# Minibinder variants against adenylosuccinate synthetase

The target was adenylosuccinate synthetase from Bilateria.

Target sequence: MLQASFYKGEDMKIGVTTNRKRRCGWLDLTLLKFTAMVNGYTSICLTKLDILDTLPKIQIGVGYRLNGKEIDYFPSTTSDLVKVEVIYETLDGWQSTTEGVRSLEKLPPNAKKYIQLIEEHLGVPVKWIGVGAGRESVITL

Starting binder: QEELREENHKIQIEEVIEEIEEELEDTIEALEEGDEEGAEYALENAFTTIVTLIILLKNPRVKPIRL

Predicted starting complex, target first:
């Protein structure tokens, strides 16, 4: 399952030209870890990182709460899955542009932390990072 | 299971292609409204999505995440 980015003001901007709504929500690492395990993914292509550039705080799902208890795995039944509440970790945003950044080393420190958390949680590297529009805006590692 | 991975890979490719189609439709709509900046934005998004598709075609074990 694909994750959708969440950016309150950006959600409204993204829909302006077509009235098309994008899926809103923070990245869910528990779901993503499960799908990576099931499908055997070995790396990540992370695009549209720049949509987060202006946010002071960024949330990321790191686990679920099920029946009042915290779990860090993906439930095995549909009845449990519909009951979960996502547990979020809150990260500081970088509040600076990533436009024109062409290497991992030049990304804002807090953007690097965001990527590091994804890699640590999933156990696979992020090998492509898209920052902005245009084909040359993809950092290749 | 290899057959399941191949089917999921095809589904990912089809989803990325659908995103490209949507971005091109956005480009056309913006041009019809005289919104050149909106058209350029939508078209540049399409280019980024095309790069993702090329990456997926070359790397069947990559998970695309679009924020």
């Amino acid at each position: 399952m694909l994750q959708a980015s969440f950016y309150k003001g950006e959600d409204m901007k993204i829909g302006v030209t077509t009235n098309r709504k994008r899926r809103c929500g923070w990245l869910d690492l528990t779901l993503l870890k499960f799908t990576a395990m099931v499908n055997g993914y070995t790396s990540i292509c992370l695009t549209k990182l720049d949509i987060l550039d202006t946010l002071p705080k960024i949330q990321i799902g790191v686990g679920y709460r099920l029946n009042g208890k915290e779990i860090d795995y993906f439930p095995s039944t549909t009845s449990d899955l519909v009951k979960v509440e996502v547990i979020y970790e809150t990260l500081d945003g970088w509040q600076s542009t990533t436009e024109g950044v062409r290497s991992l080393e030049k990304l804002p420190p807090n953007a690097k932390k965001y990527i590091q958390l994804i890699e640590e949680h999933l156990g696979v590297p992020v090998k492509w990072i898209g920052v902005g529009a245009g084909r040359e805006s993809v950092i290749t590692l | 299971q290899e057959e399941l991975r191949e089917e999921n890979h095809k589904i990912q490719i089809e989803e990325v292609i659908e995103e490209i189609e949507e971005e091109l439709e956005d480009t056309i709509e913006a041009l019809e409204e005289g919104d050149e900046e909106g058209a350029e934005y939508a078209l540049e998004n399409a280019f980024t999505t095309i790069v993702t598709l090329i990456i997926l075609l070359k790397n069947p074990r990559v998970k695309p995440i679009r924020l």

All structures and binding changes described here were predicted computationally, and none was measured in the lab.

## Helix 2 and the target's G134 loop

Binding was evaluated for E44G, in the binder's second helix, and the replacement was predicted to help. The glutamate had rested against target A133 while its backbone hydrogen-bonded to that of target G134. Glycine kept the backbone bond, suggesting that the acidic side chain was dispensable so close to the loop. Binder D26 also gained a salt bridge to target R22. This variant became the baseline, the best design so far and the one on which the next replacements were made and judged.

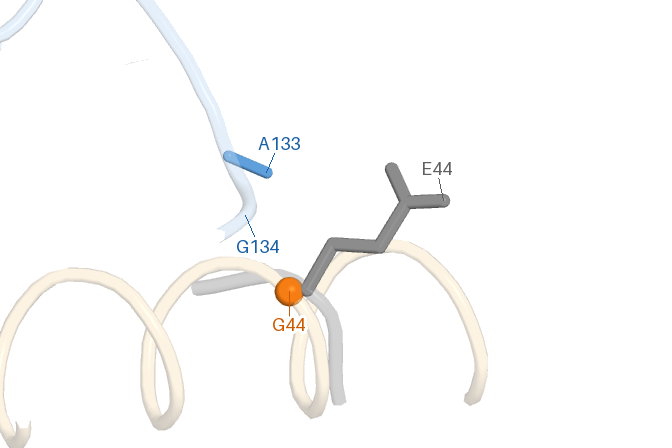
E44G beside target A133 and G134, with the old side chain in gray, the new one in orange and target residues in blue. These views use one predicted model apiece and draw its polar contacts as dashes; the text goes by what most predictions agree on, which may be fewer bonds.

With G44V at the same position, predicted affinity worsened sharply. Valine only grazed target A133, the backbone bond to target G134 disappeared, and the binder shifted, also losing the hydrogen bond from its T48 to that glycine. Valine branches right next to the backbone and may have held the helix away from the loop. G44 stayed.

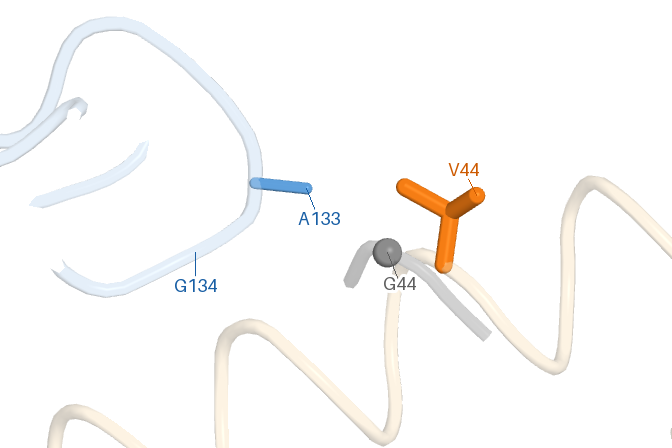
G44V beside target A133 and G134.

## The binder strand and helix 1

The variant combining E33D in helix 1, G44M in helix 2 and V62A in the strand was predicted to be strongly affinity-reducing. It could not be placed reliably on the target, so its contacts were unknown. In the baseline, E33 had made no lasting contact, G44 had bonded to target G134, and V62 had lain against target C45 and W128. This variant alone could not separate the three effects, and it was dropped.

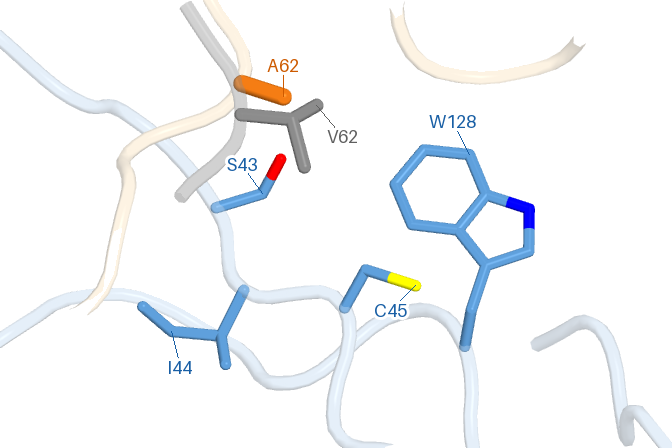
V62A laid onto the earlier design's pose, with target S43, I44, C45 and W128.

Evaluated alone, V62A was predicted to hurt binding severely. Again no dependable binding mode emerged. Alanine lacks the methyl groups with which valine had reached target C45 and W128, and it probably left that hydrophobic patch poorly filled. This replacement could have accounted for the previous result by itself. V62 was retained.

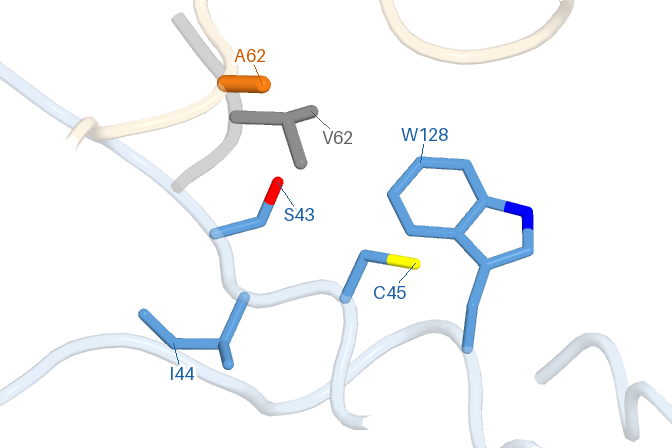
V62A alone, overlaid on the earlier pose beside target S43, I44, C45 and W128.

With E29D in helix 1, predicted affinity was about maintained. Neither acid made steady contact with the target, which probably explained why shortening the side chain mattered little. The salt bridge from binder D26 to target R22 disappeared at no evident cost. The baseline kept E29.

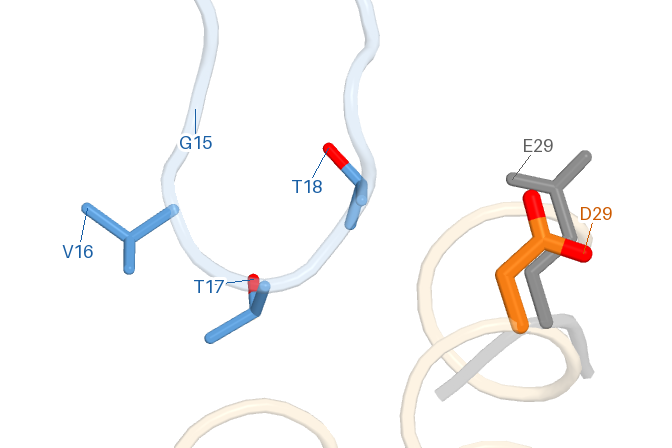
E29D with target G15, V16, T17 and T18.

The pair N59I, in the loop before the strand, and K63M, within the strand, was predicted to be affinity-enhancing. Isoleucine offered a more hydrophobic partner for target W128 than asparagine had. Methionine preserved lysine's backbone bonds to target S43 and C45 and its contacts with target Y41 and I44, while adding target L32, T35 and A36. An uncharged chain plausibly suited this largely nonpolar site better.

The binder also shifted, and its R5 formed hydrogen bonds to the backbone of target M37 and V38. Neither replacement could be credited separately, and both entered the baseline.

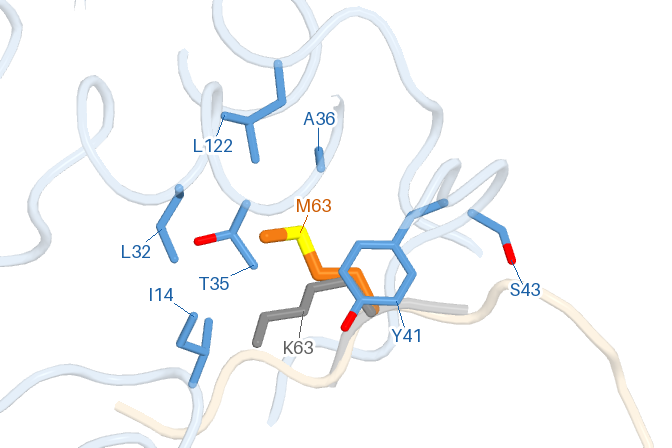
K63M among target L32, T35, A36, Y41 and neighbouring residues.

## Side chains across both helices and the strand

Binding was evaluated for Y41W in the binder's second helix, and it was predicted to suffer greatly. The tyrosine had only brushed target D50 and A133, yet the tryptophan variant had no reliable placement. The larger ring may not have fitted, though such light contacts did not explain the size of the loss. Binder Y41 stayed.

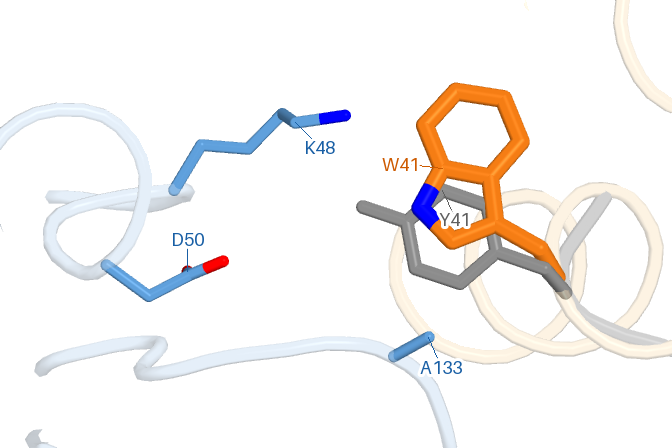
Binder Y41W overlaid on the earlier pose, near target K48, D50 and A133.

With R5K in helix 1 and M63Q and I65F in the strand, predicted affinity fell steeply. No trustworthy complex was obtained. R5 had bonded to the target backbone, M63 had occupied the nonpolar site, and I65 had nestled among target L27, L32, I44 and L46. Lysine offers fewer hydrogen-bond donors, glutamine is polar and phenylalanine is bulkier, so any of them could have contributed. None was kept.

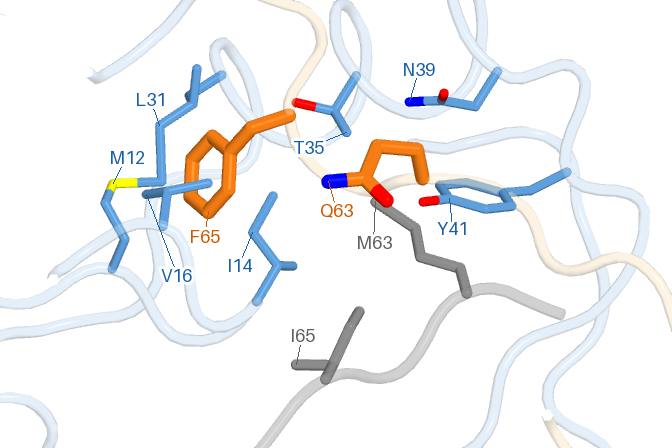
I65F and M63Q overlaid on the earlier pose, with target residues including I14, L31, T35 and Y41.

The F47E variant, in helix 2, was an affinity-enhancing change in the prediction. Phenylalanine had leaned on target G134 and R135. Glutamate stayed against the former and added a hydrogen bond to the backbone of the latter. A loop presenting backbone polar groups and an arginine probably suited a carboxylate better than an aromatic ring. E47 joined the baseline.

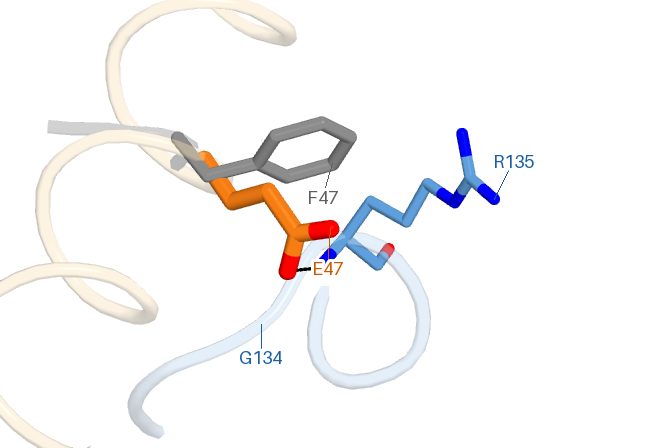
F47E beside target G134 and R135.

Binding was evaluated for Y41F and N45K in helix 2 together with I65T in the strand, and the set was predicted to hurt badly. The binder's position became uncertain. Its Y41 had touched target A133, its N45 had skimmed target K48, A133 and G134, and its I65 had sat against target I44 and L46. Loss of the tyrosine hydroxyl, repulsion between lysines and a polar threonine in a hydrophobic site were all possible causes. The baseline stood.

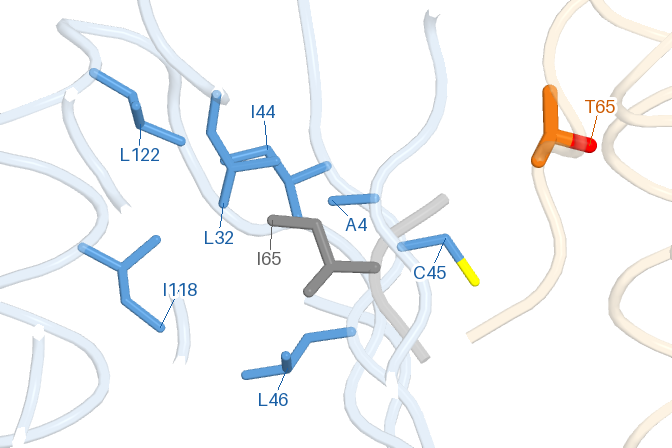
I65T overlaid on the earlier pose, with target residues including L32, I44, C45 and L46.

With L4I in helix 1, G44M in helix 2 and P64V in the strand, predicted affinity held about level. Binder position 4 lost a faint contact with target V38, and position 64 remained marginal. Methionine lay against target A133 and G134 and, unlike valine earlier, preserved the backbone bond to G134. An unbranched side chain therefore seemed tolerable there, at least in this combination. The variant was not carried forward.

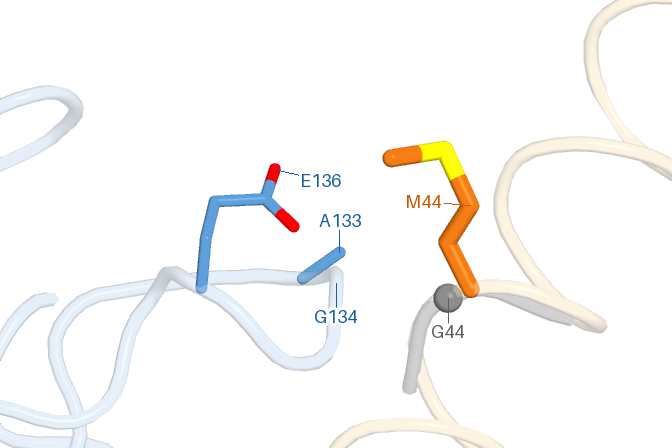
G44M beside target A133, G134 and E136.

The variant carrying E22D in helix 1 with N45L and T48N in helix 2 was predicted to enhance affinity. D22 formed a salt bridge to target R22, where the longer glutamate had made no steady contact. L45 settled against target A133, which asparagine had only skimmed. N48 retained threonine's hydrogen bonds to the backbone of target G132 and G134, and its bond to target S137 now went to the backbone too, a role well suited to an amide.

Elsewhere, binder E19 paired with target K48, and binder T52 met target C45 and T47. The gain could not be assigned to any one replacement, and all three entered the baseline.

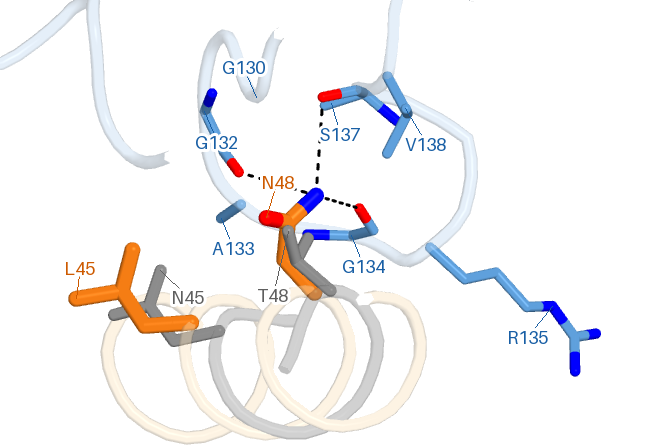
T48N and N45L with target residues including G132, A133, G134 and S137.

Binding was evaluated for I55M in helix 2, and the prediction was a large loss. Methionine kept isoleucine's contact with target W128 and added target C45, but binder R5 lost its bond to the backbone of target N39, and binder M63 lost touch with target I44. The local contacts did not explain the drop, although the stiffer isoleucine may have seated the helix better. I55 was retained.

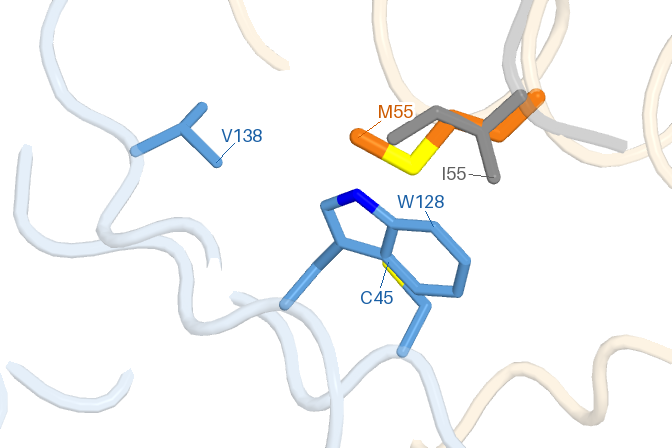
I55M beside target C45, W128 and V138.

## The acidic residues of helix 1

With E23S, predicted affinity worsened greatly. The glutamate had formed a salt bridge with target K48, and the serine variant could not be positioned with confidence. Serine is short and uncharged, so loss of that charge pair was the likely cause, even though binder E19 had engaged the same lysine. E23 stayed.

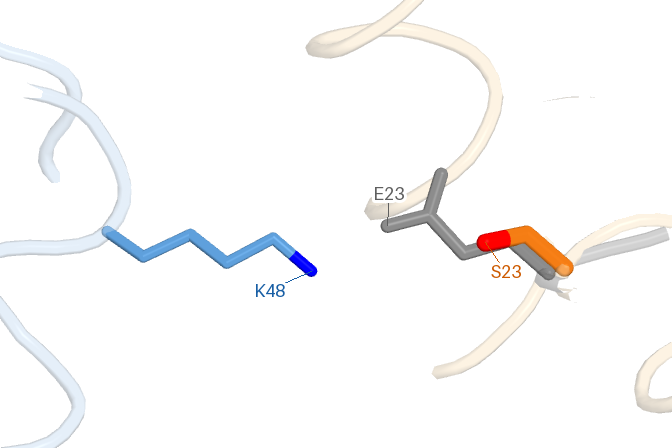
E23S overlaid on the earlier pose, beside target K48.

The E15N variant was predicted to be affinity-neutral. Glutamate had had no steady partner, whereas asparagine touched target Q3. Binder I65 gained a hydrogen bond from its backbone to target T47, while binder L67 lost contact with target L52. These changes apparently cancelled or mattered little, and the baseline kept E15.

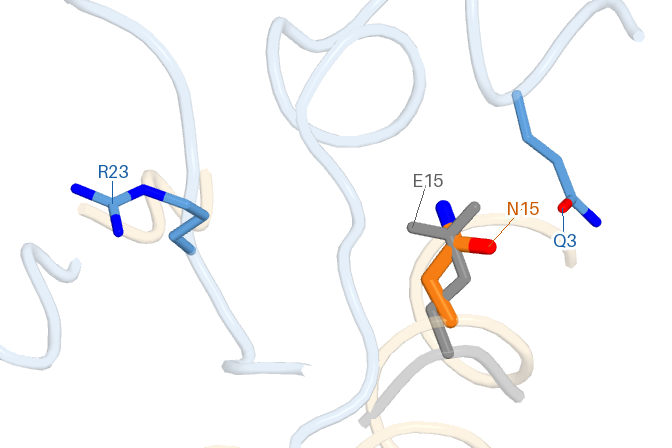
E15N with target Q3 and R23.

## Binder position 48 and the target loop backbone

Binding was evaluated for N48W in helix 2, which was predicted to hurt it severely. Tryptophan lay against target T47, G130 and V138 but gave up asparagine's hydrogen bonds to the backbone of target G132, G134 and S137. Binder T52 also lost its contacts with target C45 and T47. The ring's added surface apparently could not compensate for the missing polar bonds and disturbed packing. N48 stayed.

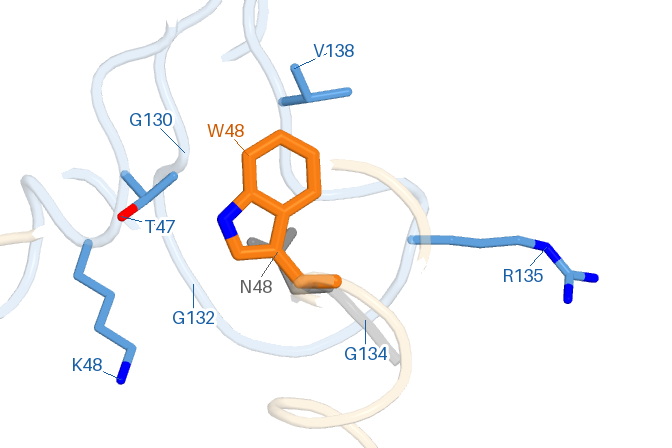
N48W among target T47, G130, G132, G134, V138 and neighbouring residues.

With N48S, predicted affinity was roughly maintained. Of asparagine's partners, serine kept only the backbone of target G132, and binder T52 lost contact with target C45. A small polar residue thus seemed sufficient here, even without the full set of bonds. The baseline was unchanged.

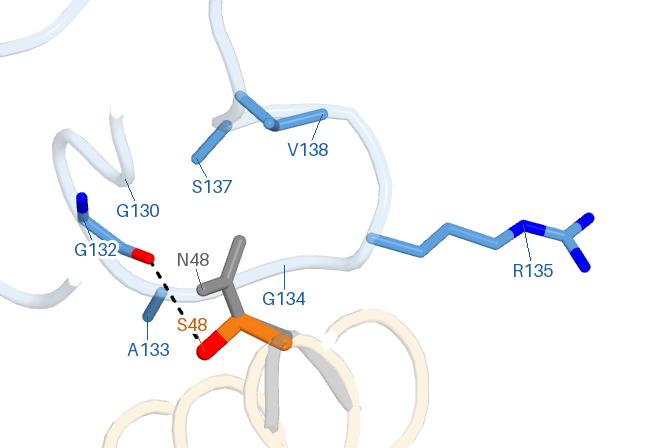
N48S with target residues including G132, G134 and S137.

## The whole interface

The best design carried E22D, E44G, N45L, F47E, T48N, N59I and K63M. It was predicted to bind far better than the starting binder, and its interface was modelled with confidence.

Final binder: QEELREENHKIQIEEVIEEIEDELEDTIEALEEGDEEGAEYALGLAENTIVTLIILLKIPRVMPIRL

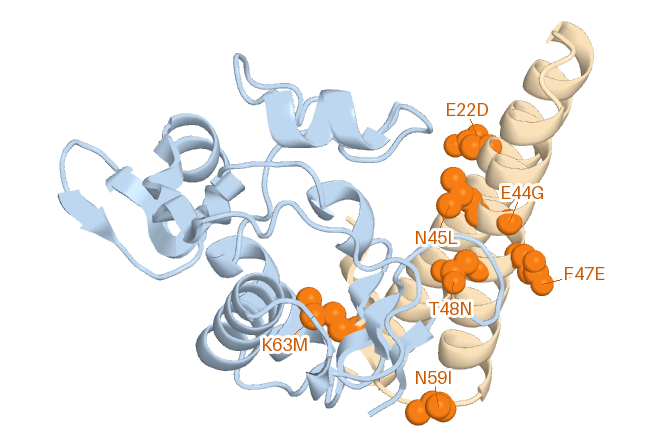
The final complex, with the target in pale blue, the binder in pale orange and side chains that differ from the start as orange spheres.

The predictions favored a binder whose residues 61 to 67 paired, backbone to backbone, with target T42 to T47 and supplied well-fitting hydrophobic side chains. Binder V62 covered target C45 and W128, with binder I55 and I59 also against that tryptophan. Binder M63, I65 and L67 filled the nonpolar surface around target L32, I44 and L46.

Along the target loop from G132 to S137, they favored close approach and hydrogen bonding. On the binder, that meant glycine at 44 (with methionine apparently tolerated), a small polar residue at 48, and glutamate at 47, which formed a salt bridge with target R135 in the final design. On helix 1, the favored design presented acids to the target's basic residues, with binder E19 and E23 facing target K48 and binder D22 facing target R22. Binder R5 and N8 added hydrogen bonds around target N39.

The predictions disfavored shrinking binder V62 to alanine, trading the charge at 23 for serine, and placing valine at 44, tryptophan at 41 or 48, or methionine at 55. New hydrophobic contacts alone did not ensure better predicted binding, particularly where hydrogen bonds to the target's backbone were lost.